Reviewing a minibinder against a bacterial c-type cytochrome

A glutamine on a helix of the target, a bacterial c-type cytochrome, is the landmark of this site: the starting design, a helical minibinder of 91 residues, both packs around it and hydrogen bonds to it. All structures and binding effects described here are computed, and none has been measured.

Target sequence: MNTPMKIAGALLASLVSLAAWAQGGDAEIRHGRYLIQTSGCNDCHTPGYMQKDGQVAESEWLTGDAMGWHGPWGTTYPANLRQLVQQMDETTWLKRVRQPMRPPMPAPSLRAMSDADLKAIYHYVRSLGAKGQAAPAYVPPGGQVATPYLDLTPKNLPVQVAQ

Starting binder sequence: NKFLKDIYNTYLKMAQQPLNYAEFMVVMYVAAMMTRILKAEEDPEERAELRRDAYEFLDVIKKSIEQVDDPEEKAEMTEIYNIQKKRLDNA

The two are predicted to dock like this:
Amino acid sequence: MNTPMKIAGALLASLVSLAAWAQGGDAEIRHGRYLIQTSGCNDCHTPGYMQKDGQVAESEWLTGDAMGWHGPWGTTYPANLRQLVQQMDETTWLKRVRQPMRPPMPAPSLRAMSDADLKAIYHYVRSLGAKGQAAPAYVPPGGQVATPYLDLTPKNLPVQVAQ
Amino acid sequence: NKFLKDIYNTYLKMAQQPLNYAEFMVVMYVAAMMTRILKAEEDPEERAELRRDAYEFLDVIKKSIEQVDDPEEKAEMTEIYNIQKKRLDNA
């Protein structure tokens, strides 16, 4: 029996396994990027993305925004996702994104995403590295808003509003 | 339609005033939304009205940019304006 052949076979099998793991991780990153681009995450979480018709370098993506979203819920700010994912592990991320969220964040869409999809998003955003600072804090209804904001308050409602 | 027109009219009035960079980015977000809504509008009469409103809005913003003193800021605002103008022209 040739001992060098058995050792070489085991080393080759190990290298193939490592390549398979690397390809799996790379595929997950590509899937996360696809989900970010197709689910509209950049529309709000990347400053200038809508204004520049998506012509924003990937290095600048998902840093959160100081432009507020104002309505009956108060004023909300898109979180700095690149900072957020650095502060939590994958399990904590899954729990966090399944919590109730204030408008305009589409909580039903996040609930509809599979765990695999949410994990792909986590790993993609984490791969971008940390950048920027925390977005401004939520301002409850009636609070003073120091930032510019987009006003989504409904207009011309009936005198008796059902809510 | 009516909700979106109310948003448009609110920010059209804001754009008629001198804008700092942060305010400019808000009104440009509205401009981007107007083109998106226009592309989805199927009623020819509503589509024509939205197109007129979108062009009026961008024209007001262009005049506001012309009042900007800082050349670097003005150049960036102009680039963003040109991107949205091209989108609207192609809508």

That glutamine is target Gln51. The binder's second and fourth helices meet it and its neighbours from Met50 to Asp53, and the second also reaches target Asp43, Met67, Trp69 and Pro148. The first helix lies along the target stretch from Tyr149 to Lys155. Each mutant is made from the best binder so far, called the reference, and compared with it.

The first mutant has glutamate in place of Met33, and predicted affinity decreases sharply. The methionine, on the second helix, only grazes target Leu150, yet with glutamate the binder cannot be placed reliably. A likely reason is the cost of putting a charge beside a nonpolar surface.

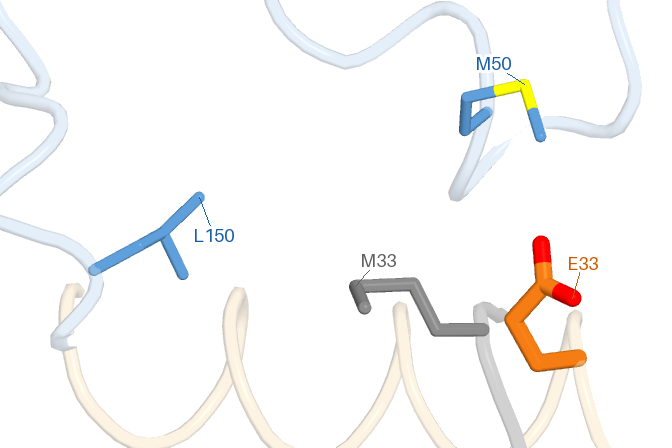
Glutamate in place of binder Met33 near target Met50 and Leu150, with the old side chain gray, the new one orange and target residues blue. The close-ups each come from a single predicted structure, whose polar contacts are dashed; only those that persist from model to model count as bonds in the text.

With methionine in place of Ala32, the design comes out far behind in the prediction. This second-helix alanine rests against target Met50, and the mutant has no dependable bound arrangement. The space probably suits a methyl group and cannot take a long side chain.

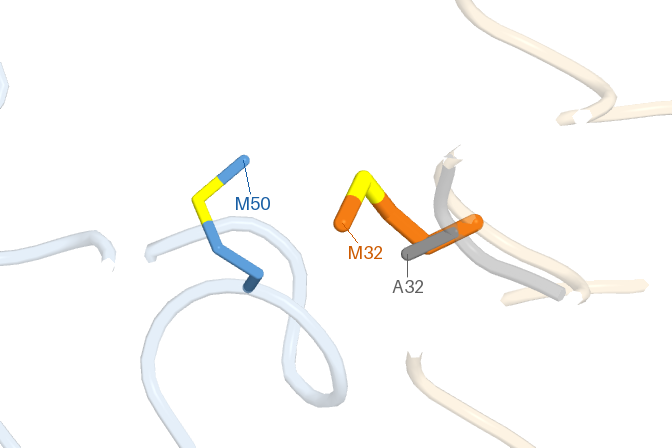
Methionine in place of binder Ala32, beside target Met50.

Alanine in place of Ile83 makes the modelled interaction much weaker. From the fourth helix, the isoleucine leans on target Lys52, and without it the binder's position becomes uncertain. A lysine's hydrocarbon stem offers a packing surface that alanine may be too short to reach.

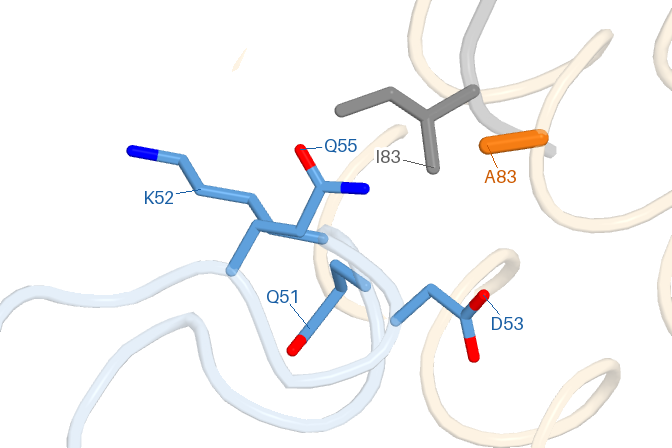
Alanine in place of binder Ile83, with target Gln51, Lys52, Asp53 and Gln55.

Threonine in place of Lys2 scores below the reference in the prediction. The lysine, at the start of the first helix, merely brushes target Asn156. The mutant yields no trustworthy complex, which so light a contact does not explain.

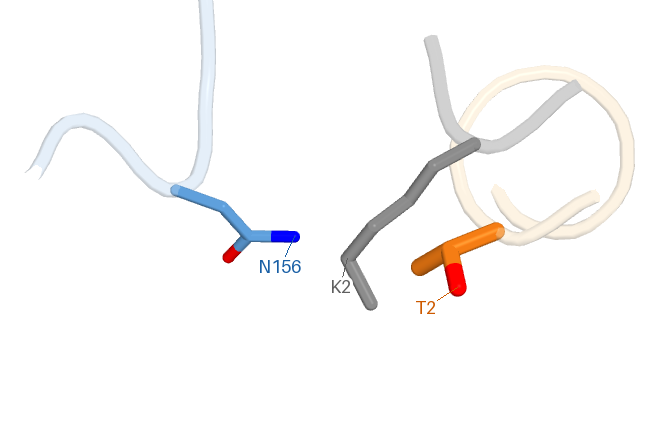
Threonine in place of binder Lys2, near target Asn156.

Arginine in place of Thr10 is predicted to boost binding greatly. The threonine, on the first helix, has no lasting contact with the target. Arginine lies against target Asp151, forms a salt bridge with it, and hydrogen bonds to the backbone of Asp151 and Thr153. Its length and hydrogen-donating tip appear to suit this stretch well enough to outweigh the like charge of target Lys155 nearby. Elsewhere, binder Arg36 gains contact with target Met50, while binder Val26 loses target Pro148. This mutant becomes the reference.

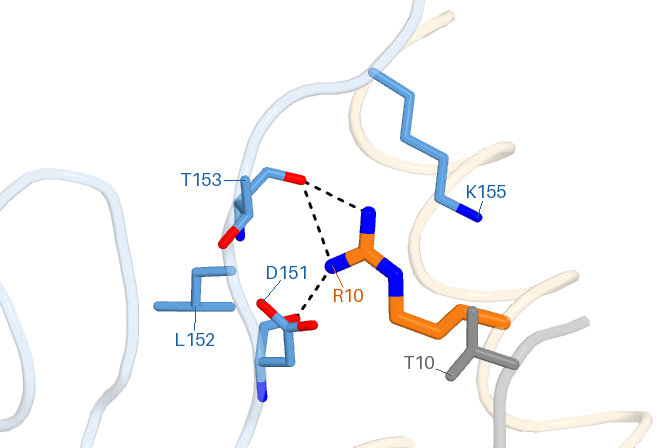
Arginine in place of binder Thr10, with target Asp151, Leu152, Thr153 and Lys155.

With lysine in place of Ile7, predicted affinity decreases steeply. In the reference, this first-helix isoleucine sits against target Leu152, whereas the lysine finds no steady partner. Binder Arg10, a turn away, also loses its salt bridge, hydrogen bond and packing with target Asp151. The hydrophobic contact may hold the arginine in position, or the added positive charge may disturb it.

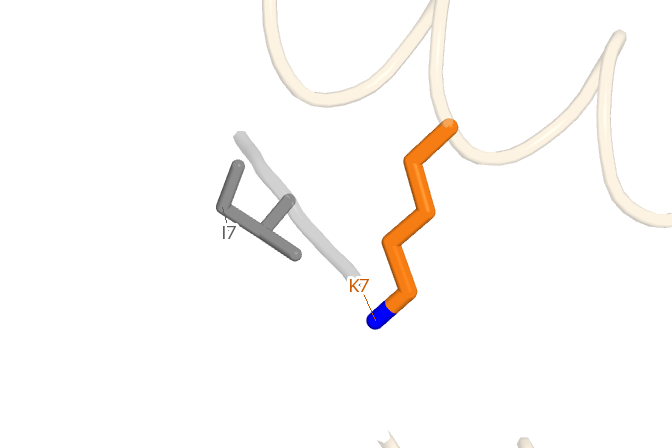
Lysine in place of binder Ile7, with the old binder laid onto the new pose and no target residue close enough to draw.

A mutant with lysine in place of Tyr29 comes out ahead in the prediction. The tyrosine, on the second helix, touches target Asp43, Met50, Gln51, Met67 and Trp69 and hydrogen bonds to the Asp43 backbone. Lysine gives up Asp43 but keeps the rest, and binder Arg36 loses its contact with target Met50. These losses do not explain the gain, though a flexible chain with a positive tip plausibly suits a nonpolar patch bordered by aspartates. Lys29 is carried forward with Arg10.

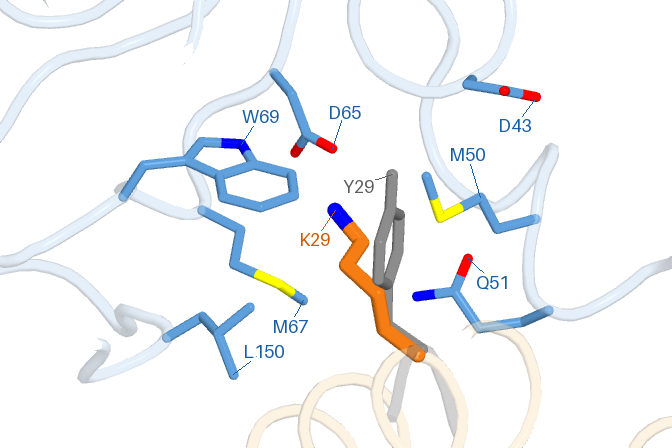
Lysine in place of binder Tyr29, among target Asp43, Met50, Gln51, Asp65, Met67, Trp69 and Leu150.

The modelled interaction gets much weaker with serine in place of Asn20. Neither residue makes steady contact with the target from this binder loop, so the contacts offer no explanation. The asparagine may help shape the turn into the second helix.

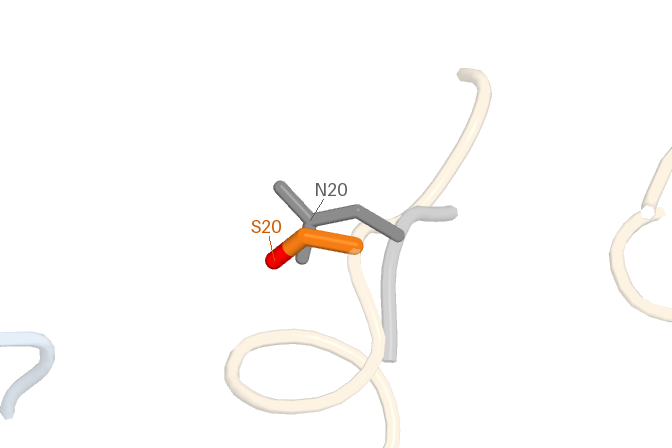
Serine in place of binder Asn20, with no target residue near enough to show.

Threonine in place of Val68 leaves predicted affinity about the same. The two side chains are similar in shape, and neither engages the target from this loop. The reference keeps its valine.

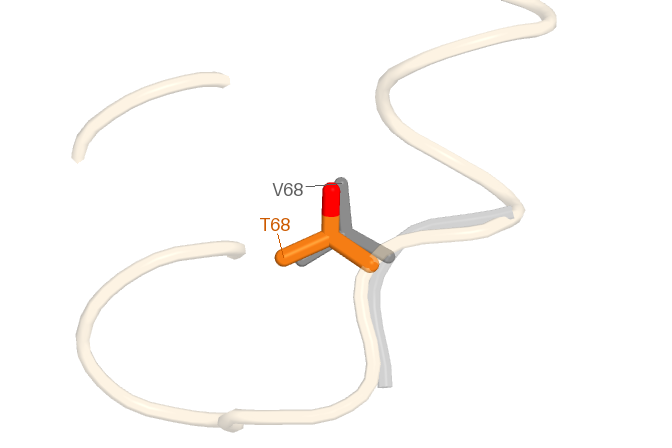
Threonine in place of binder Val68, with no target residue within drawing range.

Tyrosine in place of Ile83 is predicted to diminish binding severely. In the current reference the isoleucine fits against target Lys52, Asp53 and Gln55; tyrosine holds none of them, and binder Lys2 loses target Asn156. Taken with the earlier alanine, this suggests a need for a medium-sized aliphatic side chain, with a methyl too small and a ring too bulky.

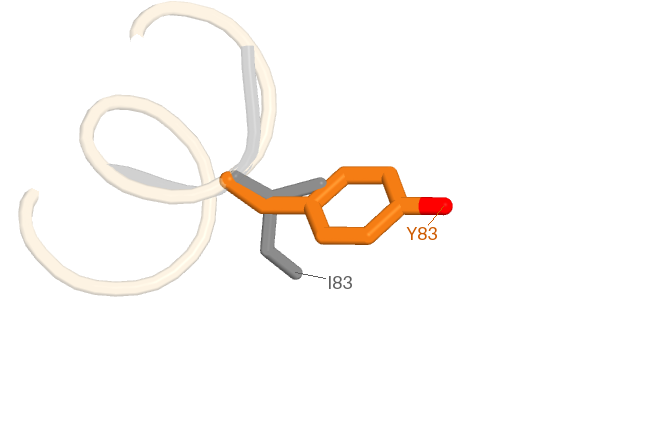
Tyrosine in place of binder Ile83, with the old binder overlaid on the new pose and no target residue close enough to draw.

With tryptophan in place of Val26, the design scores far below the reference in the prediction. The valine, on the second helix, nestles against target Met67, and the mutant settles into no convincing complex. As at binder position 32, a larger side chain probably crowds a close fit.

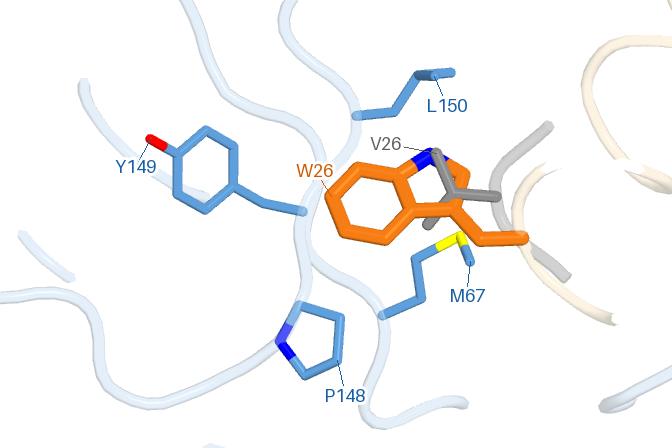
Tryptophan in place of binder Val26, with target Met67, Pro148, Tyr149 and Leu150.

Isoleucine in place of Arg10 comes out far behind in the prediction. The salt bridge to target Asp151 and the backbone hydrogen bonds disappear with nothing to replace them, and binder Ile7 loses target Leu152. Like the original threonine, isoleucine is short, branched and uncharged, which supports the idea that this position needs arginine's reach and polar tip.

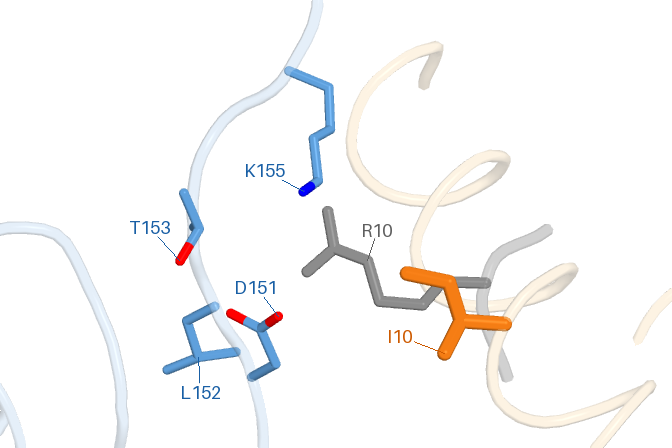
Isoleucine in place of binder Arg10, with target Asp151, Leu152, Thr153 and Lys155.

With lysine in place of Arg36, predicted affinity increases. Both residues form a salt bridge from the second helix to target Asp43, and the only other change is that binder Lys2 loses target Asn156. The contacts do not account for the improvement, although the smaller charged group may fit more easily here. Lys36 joins Arg10 and Lys29 in the reference.

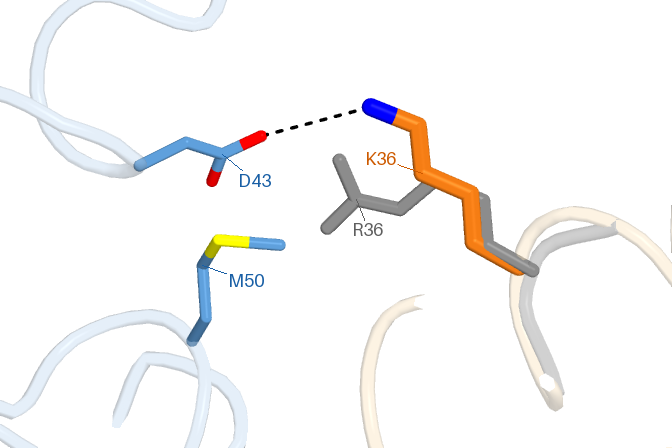
Lysine in place of binder Arg36, near target Asp43 and Met50.

Isoleucine in place of Thr35 comes out roughly level in the prediction. Neither side chain holds on to the target from this second-helix position. Binder Gln84 stops packing against target Gln51 at no evident cost, and the mutation is not kept.

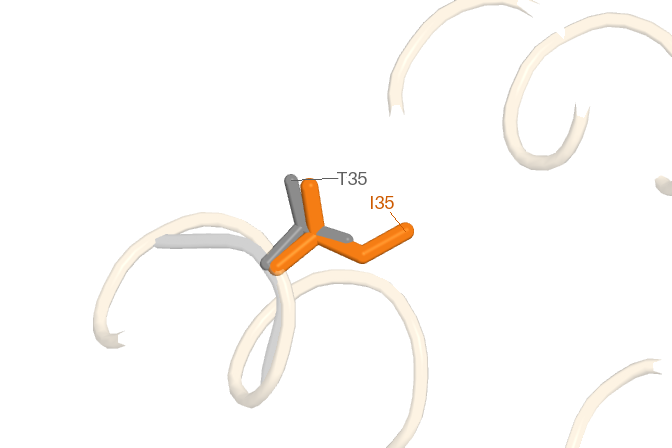
Isoleucine in place of binder Thr35, with no target residue near enough to show.

Threonine in place of Val68, now made in the newer reference, again leaves the modelled interaction essentially unchanged. The loop position still has no steady target contact with either residue, and valine stays.

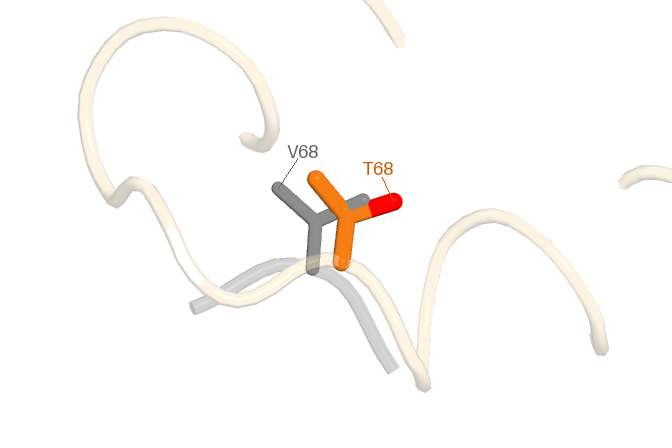
Threonine in place of binder Val68, with no target residue close enough to appear.

Serine in place of Lys29 makes the modelled interaction far weaker. In this reference the lysine lies across target Met50, Gln51, Met67 and Trp69 and also forms a salt bridge with target Asp65. Serine only skims target Met50, Gln51, Met67 and Leu150. Binder Met33 loses its packing against Leu150, while binder Arg10 gains contact with target Lys155. Since tyrosine and lysine both span this patch, length seems to be the basic requirement, and the salt bridge may explain lysine's edge.

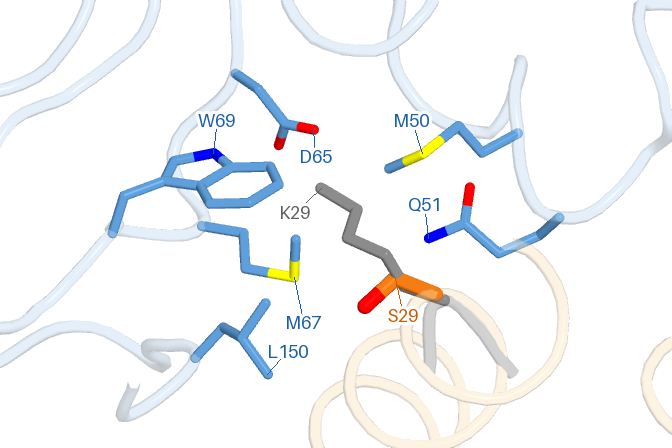
Serine in place of binder Lys29, among target Met50, Gln51, Asp65, Met67, Trp69 and Leu150.

The best design overall has arginine in place of Thr10, lysine in place of Tyr29 and lysine in place of Arg36. It comes out far ahead of the start in the prediction, and its interface is modelled with confidence.

Final binder sequence: NKFLKDIYNRYLKMAQQPLNYAEFMVVMKVAAMMTKILKAEEDPEERAELRRDAYEFLDVIKKSIEQVDDPEEKAEMTEIYNIQKKRLDNA

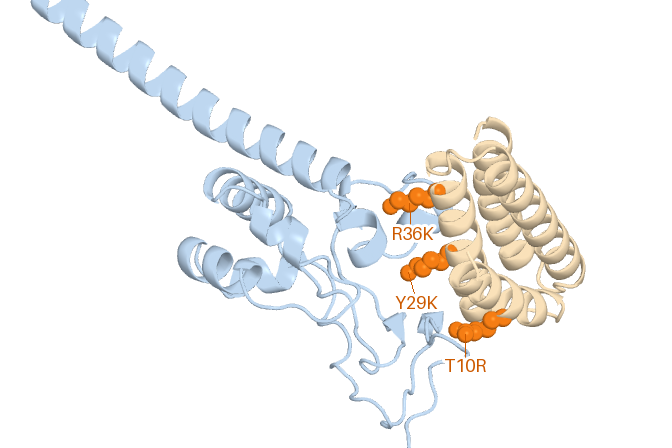
The whole final complex, with the target pale blue, the binder pale orange and the side chains that differ from the start as orange spheres.

The predictions favor a binder that brings long, positive side chains to the target's aspartates: Arg10 to target Asp151 and the nearby backbone, Lys36 to target Asp43, and Lys29 across target Met50, Met67 and Trp69 to Asp65. Binder Arg87 likewise pairs with target Asp53, though no mutant tests it. Also untested are binder Met25, Met28, Ile80 and Gln84, which surround target Gln51, and binder Phe3 and Tyr11, which meet target Pro154 and Leu150 respectively.

Between the charges, the predictions favor nonpolar side chains of closely matched size: binder Ile7 on target Leu152, Val26 on Met67, Ala32 on Met50, Met33 on Met50 and Leu150, and Ile83 on Lys52 and its neighbours. On the binder, they argue against lysine at position 7, glutamate at 33, added bulk at 26 or 32, short side chains at 10 or 29, and a much smaller or larger one at 83. They also favor keeping binder Lys2 and Asn20, whose replacements lower predicted affinity even though these residues have little or no contact with the target.